Q: A phenylalanine on one strand of this bacterial acyl-CoA thioesterase lies between a glycine-rich stretch and the binder's first helix. What surrounds it in the starting complex with this 70-residue minibinder?

Target: MTEMVLPPDTNHHGTVFGGRVLQWIDIAGAISARRHSKSKVVTASIDDMHFLIPIGLGDTVVIRASVNYTHRTSMEVGVRIEREPPTCDSREHAATAYLTFVAIDDEGRPMDIPPVRPETDEEKRRYRDAETRRTFRLQRRRLLKERRG

Starting binder: NEAILEQYIDLEDVVKQRIAQVRRQLKKAKEDDDADEDKIEILEDILASLEAFLDDVEERIEELREELSQ

This is the structural model for those sequences.
Amino acid sequence: MTEMVLPPDTNHHGTVFGGRVLQWIDIAGAISARRHSKSKVVTASIDDMHFLIPIGLGDTVVIRASVNYTHRTSMEVGVRIEREPPTCDSREHAATAYLTFVAIDDEGRPMDIPPVRPETDEEKRRYRDAETRRTFRLQRRRLLKERRG
Amino acid sequence: NEAILEQYIDLEDVVKQRIAQVRRQLKKAKEDDDADEDKIEILEDILASLEAFLDDVEERIEELREELSQ
Repeated sequence: MTEMVLPPDTNHHGTVFGGRVLQWIDIAGAISARRHSKSKVVTASIDDMHFLIPIGLGDTVVIRASVNYTHRTSMEVGVRIEREPPTCDSREHAATAYLTFVAIDDEGRPMDIPPVRPETDEEKRRYRDAETRRTFRLQRRRLLKERRG
Repeated sequence: NEAILEQYIDLEDVVKQRIAQVRRQLKKAKEDDDADEDKIEILEDILASLEAFLDDVEERIEELREELSQ
């Protein structure tokens, strides 16, 4: 997914709004998730999100999303954003996020999805890392429910 | 870096708005006489996850404010 940074995307200093970056990440992630599950999806969590360098007016952003991990009805999508300045063909890693999507049917109920099959060493590493993030997410969700409780 | 901090501050606002939206969806789902327990559970999980993410964003904002004040 490729976008150009336009004036409405930026503050008065020409830096992109964080919410706009989230929108790109969510859209790219959802497209990747729908292609995998062949269903509607919902964003179940934003597991990690880091802004590394500012993205500016007139930059081209290249957004890459891939399904790293599946568990029954859910999948983790890793999203990477790179920026390309308007007058230079250099790419810089500008943001990273990991999101969890749940596949849903027409009635909005979770549905089982095909498992990912990691083949390369890099895909296997992404799978293991995603499994670890899921473990921490579930532990943290339990702790937050206890705080409310 | 002030530009990164501004990105996180805007993100904080957007996440708060999404939390409010999910809370409204959850309220409507619970009021339906034909309430679907599976839909309610996924909305509750989404809400908990968004609240966890908001905590992370607010922590990052505080860290950045400390760095900029030094």

A: That is target F51, touched by binder I4, Q7, Y8 and L11. The binder's second helix runs along a target strand and a basic helix bearing R137, R140 and R141. All structures and binding outcomes here are computed predictions, with no measurement behind them.

Q: With that binder as the parent sequence, what do E6Y and A48Y do? E6 grazes target N11 and H13, and A48 rests on target R141.

A: Computed binding holds about level, so the parent stays. Y6 lies against target H13, and Y48 against R141 and K145, while binder K39 loses touch with target E107 and G108. Both positions appear to have room for a ring.

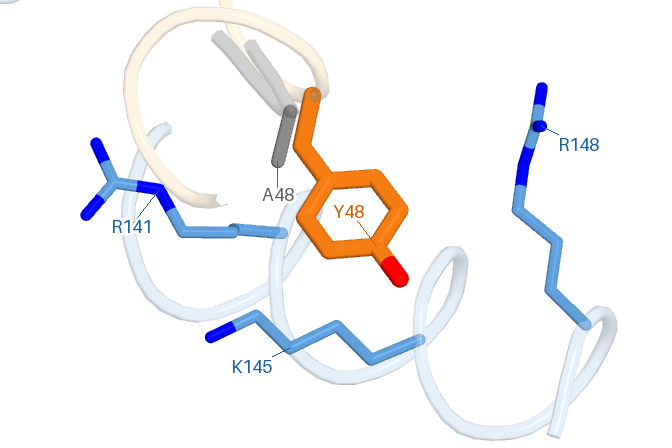
A48Y beside target R141, K145 and R148, with the old side chain gray, the new one orange and target residues blue. In every panel, a dashed line is a polar contact in that particular model; only those that persist from model to model count as bonds in the text.

Q: What about E6T with F53W? F53 sits against target I46 and M49.

A: Computed binding goes down sharply. T6 meets target N11, W53 also reaches target L22, and K39 again loses its contacts. Tryptophan may be too bulky here, or threonine may weaken the helix; the pair doesn't separate them.

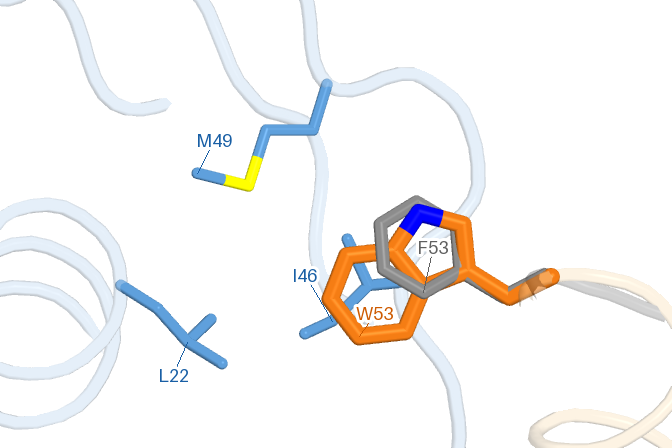
F53W with target L22, I46 and M49.

Q: And E6M with D10R? D10 touches target F17 and hydrogen-bonds to the backbone of G18 and G19.

A: This variant scores far below the parent. M6 only brushes target N11, and R10 keeps F17 but loses the hydrogen bonds. Backbone NH groups at a helix start favor an acceptor, which arginine's side chain lacks, so D10R is the likelier cause.

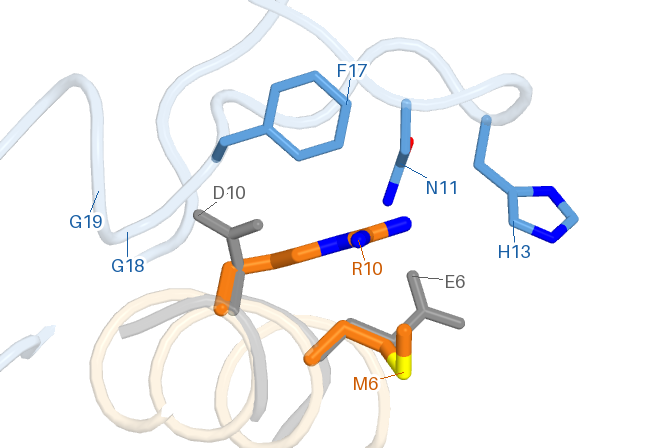
D10R and E6M near target N11, H13, F17, G18 and G19.

Q: How do Q7G and K39R fare? Q7 leans on target T15 and F51; K39 bonds to the target's E107 backbone and touches G108.

A: Computed binding goes down. G7 hardly reaches the target, R39 finds no stable partner, and binder D36 loses its salt bridge to target R109. Glycine removes packing and tends to loosen helices, though either mutation could be responsible.

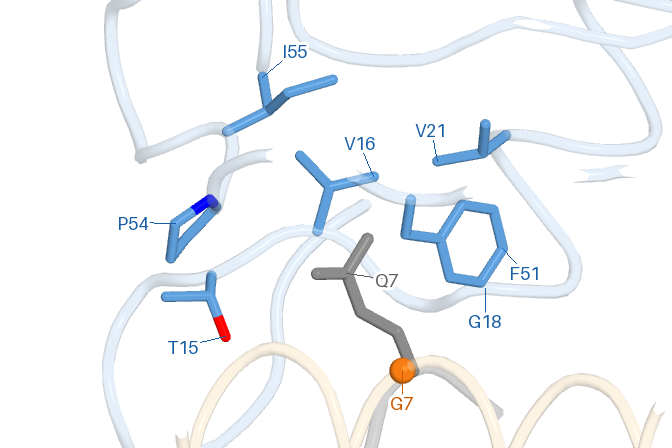
Q7G among target T15, V16, G18 and F51.

Q: Suppose K39R comes with N1L instead, where N1 just skims target P54?

A: That also scores below the parent. Neither L1 nor R39 keeps a lasting contact. K39R is common to both drops and so is suspect, although K39's contacts vanished in the E6Y and A48Y variant without a net cost.

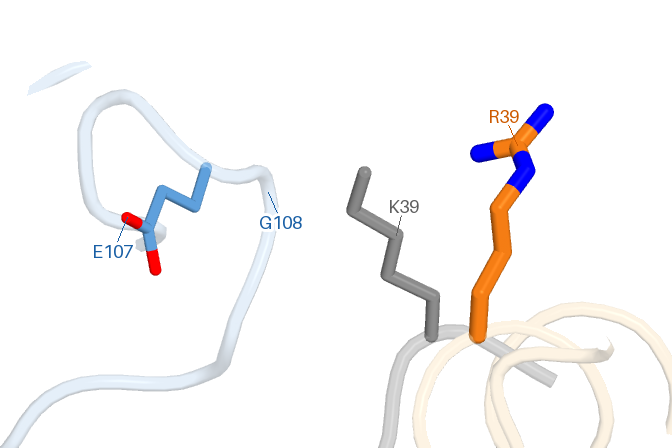
K39R next to target E107 and G108.

Q: What of D10E and A52L? D10 holds the target's G18 and G19 backbone, and A52 touches target R140, bonding to it through its own backbone.

A: Computed binding is essentially unchanged, and neither is kept. E10 retains target F17 and the G18 bond, while L52 gives up the backbone bond and spreads over target R140, R141 and L144. Glutamate probably preserves enough of aspartate's acceptor role.

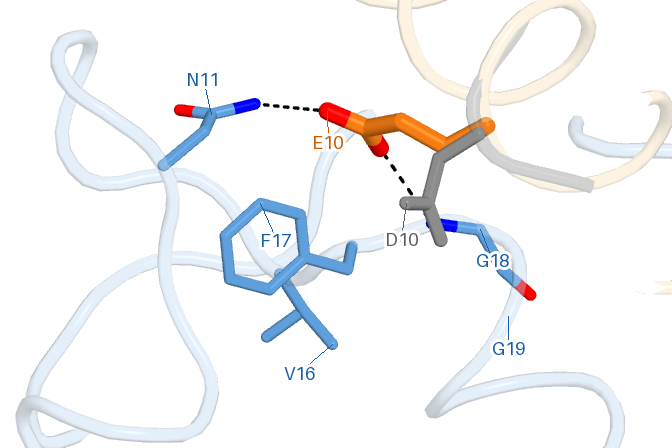
D10E with target F17, G18 and G19.

Q: How about D45N and S49D? D45 forms salt bridges with target R141 and K145, and S49 touches target S45.

A: Computed binding goes up, and both enter the parent sequence. N45 stays against R141 and hydrogen-bonds to K145, while D49 adds salt bridges to target R137 and R141. Aspartate plausibly reaches arginines that serine cannot, but the credit belongs to the pair.

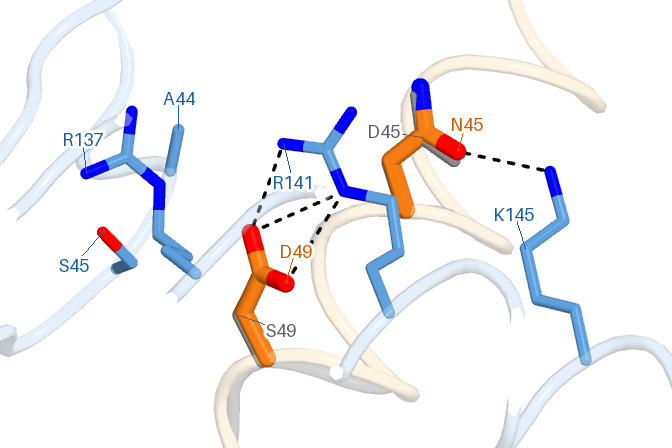
S49D and D45N facing target S45, R137, R141 and K145.

Q: What happens with D38K and D49Q? D38 has no regular target partner, while D49 holds those new bridges.

A: The variant scores far below the new parent. K38 remains unengaged, Q49 touches the arginines without bridging them, and binder N45 loses its bond to target K145. Glutamine may be too long to settle here, and added positive charge may not suit this basic surface.

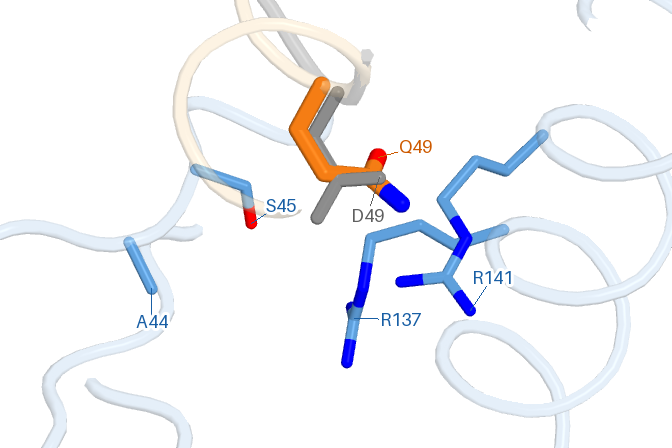
D49Q near target S45, R137 and R141.

Q: And L50F together with A52L? L50 only grazes target I46, and A52 has its backbone bond to target R140.

A: It scores above the parent, so both are carried forward. F50 settles against target I46, and L52 covers target R140, R141 and L144. Since A52L gave no net gain alongside D10E, the ring's fuller hydrophobic contact may matter more, though neither is tested alone.

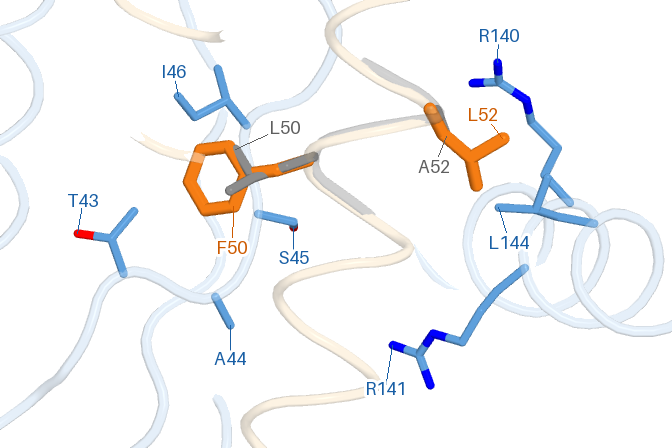
A52L and L50F with target I46, R140, R141 and L144.

Q: What do I40V and D49N do? I40 makes no consistent target contact, and D49 bridges target R137 and R141.

A: Computed binding barely moves, and the parent stands. V40 stays clear of the target, while N49 hydrogen-bonds to target R141 and the A44 backbone. Given the glutamine result, length and hydrogen bonding seem to count for more here than charge.

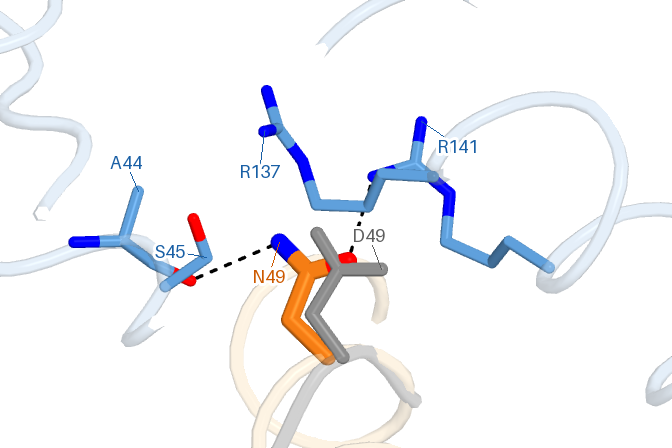
D49N beside target A44, S45, R137 and R141.

Q: What about Y8Q and L11T? Y8 lies on target F51 and bonds to its backbone; L11 nestles against target L22, M49 and F51.

A: Computed binding goes down. Q8 still touches F51 but lacks the hydrogen bond, and T11 scarcely reaches its neighbors. Smaller, more polar side chains likely leave this hydrophobic patch poorly covered.

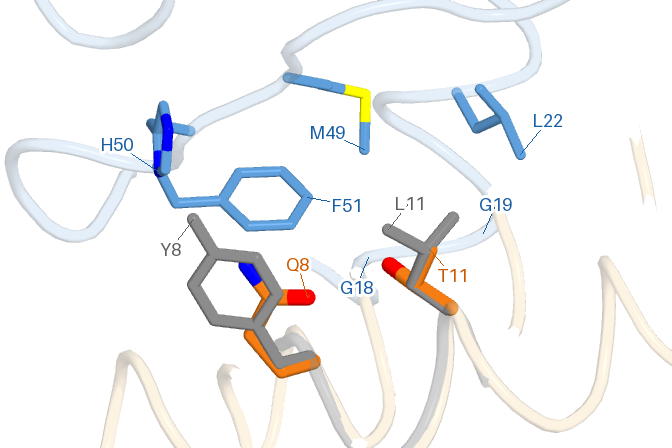
L11T and Y8Q around target L22, M49 and F51.

Q: And L11H with R18V? L11 fills that same patch, while R18, in this parent, just brushes target T43.

A: This scores far below the parent. The prediction finds no reliable binding arrangement, so there are no contacts to interpret. A polar histidine may sit badly among hydrophobic side chains, but R18V could contribute too.

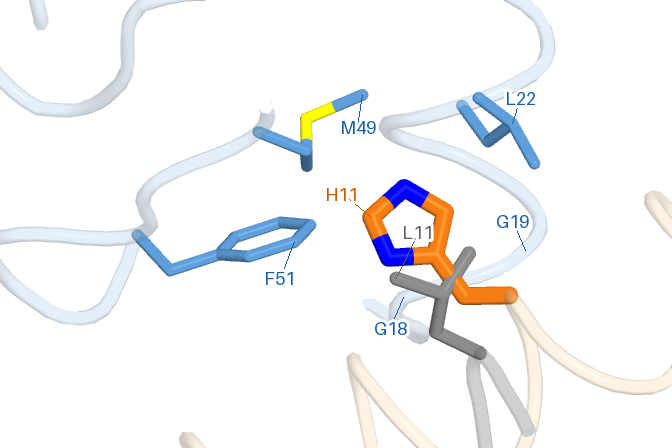
L11H with target L22, M49 and F51.

Q: How do E6Q and F50L compare? E6 is barely in reach of target N11, and F50 rests on target I46.

A: Computed binding goes down. Q6 gains contact with target N11, H12 and H13, but L50 draws back from I46, and binder D10 trades its bond to target G19 for one to N11. The drop is consistent with phenylalanine helping at 50, without isolating it.

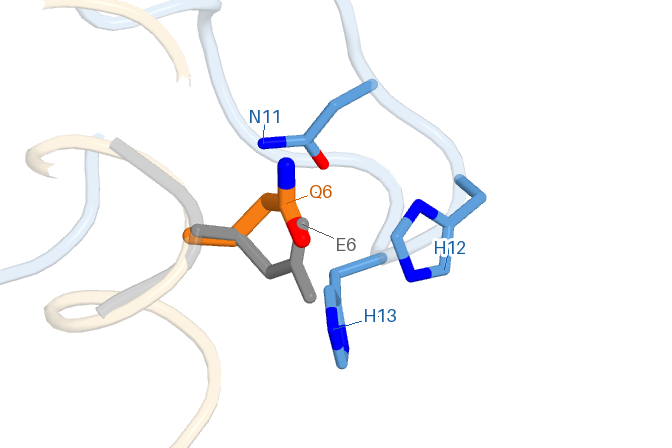
E6Q near target N11, H12 and H13.

Q: What follows from I42L and D55E? I42 touches target P110, and D55 has no steady partner.

A: Computed binding goes up, and the parent sequence takes both. L42 contacts target V102 as well as P110, and E55 forms a salt bridge with target R147. Leucine's shape and glutamate's extra reach could each help, and both favor helices more than the residues they replace.

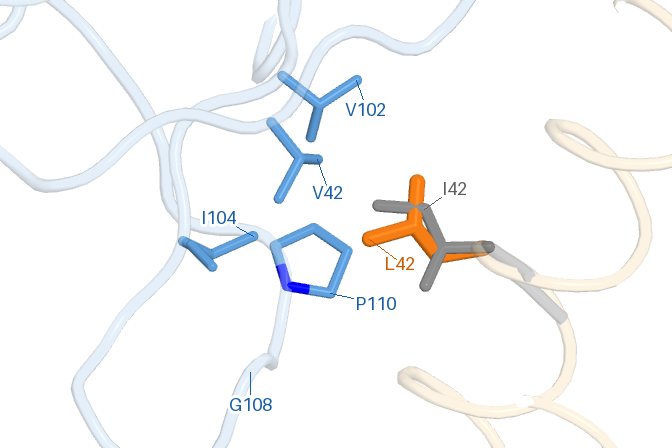
I42L with target V102, I104 and P110.

Q: What about Q7M and D10S? Q7 now bonds to the target's V16 backbone and touches G18 and F51; D10 touches target F17 and bonds to the G19 backbone.

A: The variant scores about even with the parent and is not adopted. M7 lies against target T15 and F51, and S10 bonds to both glycines. A hydroxyl can apparently stand in for the carboxylate.

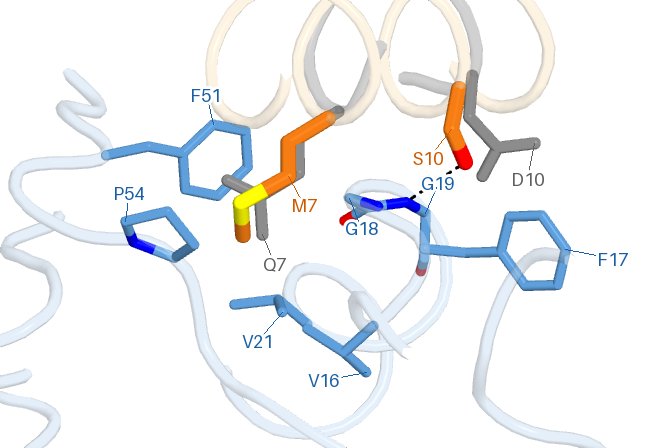
Q7M and D10S among target V16, F17, G18, G19 and F51.

Q: And E6M with D38A? E6 currently hydrogen-bonds to target N11, and D38 skims target P110.

A: Computed binding stays much the same, as does the parent. M6 loses the bond, and A38 remains marginal. E6M looks tolerable here, which strengthens the case against D10R in their earlier pairing.

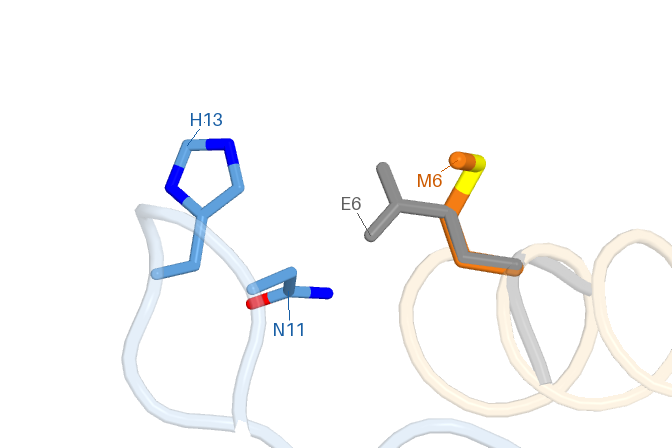
E6M beside target N11 and H13.

Q: What if Q7M is paired with A48L? Q7 has its bond to target V16, and A48 rests on target R141.

A: It scores on a par with the parent, so neither is retained. M7 again meets target T15 and F51. L48 extends to target L144 and K145, while binder N45 loses its K145 bond, so gains and losses may cancel.

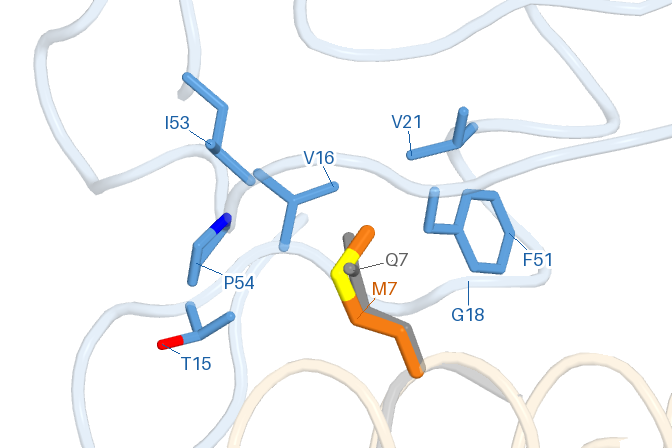
Q7M with target T15, V16, G18 and F51.

Q: Which design comes out best, then?

A: The one carrying I42L, D45N, S49D, L50F, A52L and D55E. Its computed binding is far above the starting binder's, and its interface is confidently predicted.

Final binder: NEAILEQYIDLEDVVKQRIAQVRRQLKKAKEDDDADEDKIELLENILADFELFLEDVEERIEELREELSQ

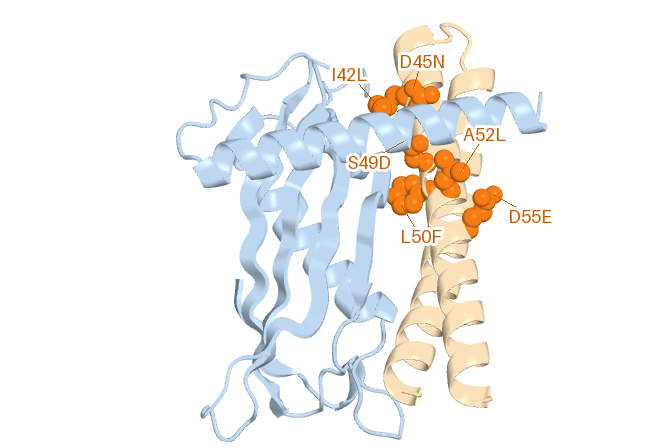
The whole final complex, with the target pale blue, the binder pale orange and side chains that differ from the start as orange spheres.

Q: What does this target want from a binder?

A: The predictions favor hydrophobic cover over target F51, L22, M49 and I46, supplied by binder I4, Y8, L11, F50 and F53, with L42 against target V102 and P110. Binder position 10 suits a hydrogen-bond acceptor for the target's glycine backbone: aspartate, glutamate or serine. Along the target's basic helix, they favor aspartate or asparagine at binder 49, alongside N45 and L52, with binder E51, E55 and D56 meeting target R148, R147 and R140. Binder positions 6 and 48 accept varied side chains, and 7 takes glutamine or methionine.

Because the mutations come in pairs, the cautions are inferences. In the binder, the predictions discourage arginine at 10 or 39, polar residues at 11, glutamine at 8 or 49, glycine at 7 and tryptophan at 53. Extra contacts alone do not ensure higher computed binding.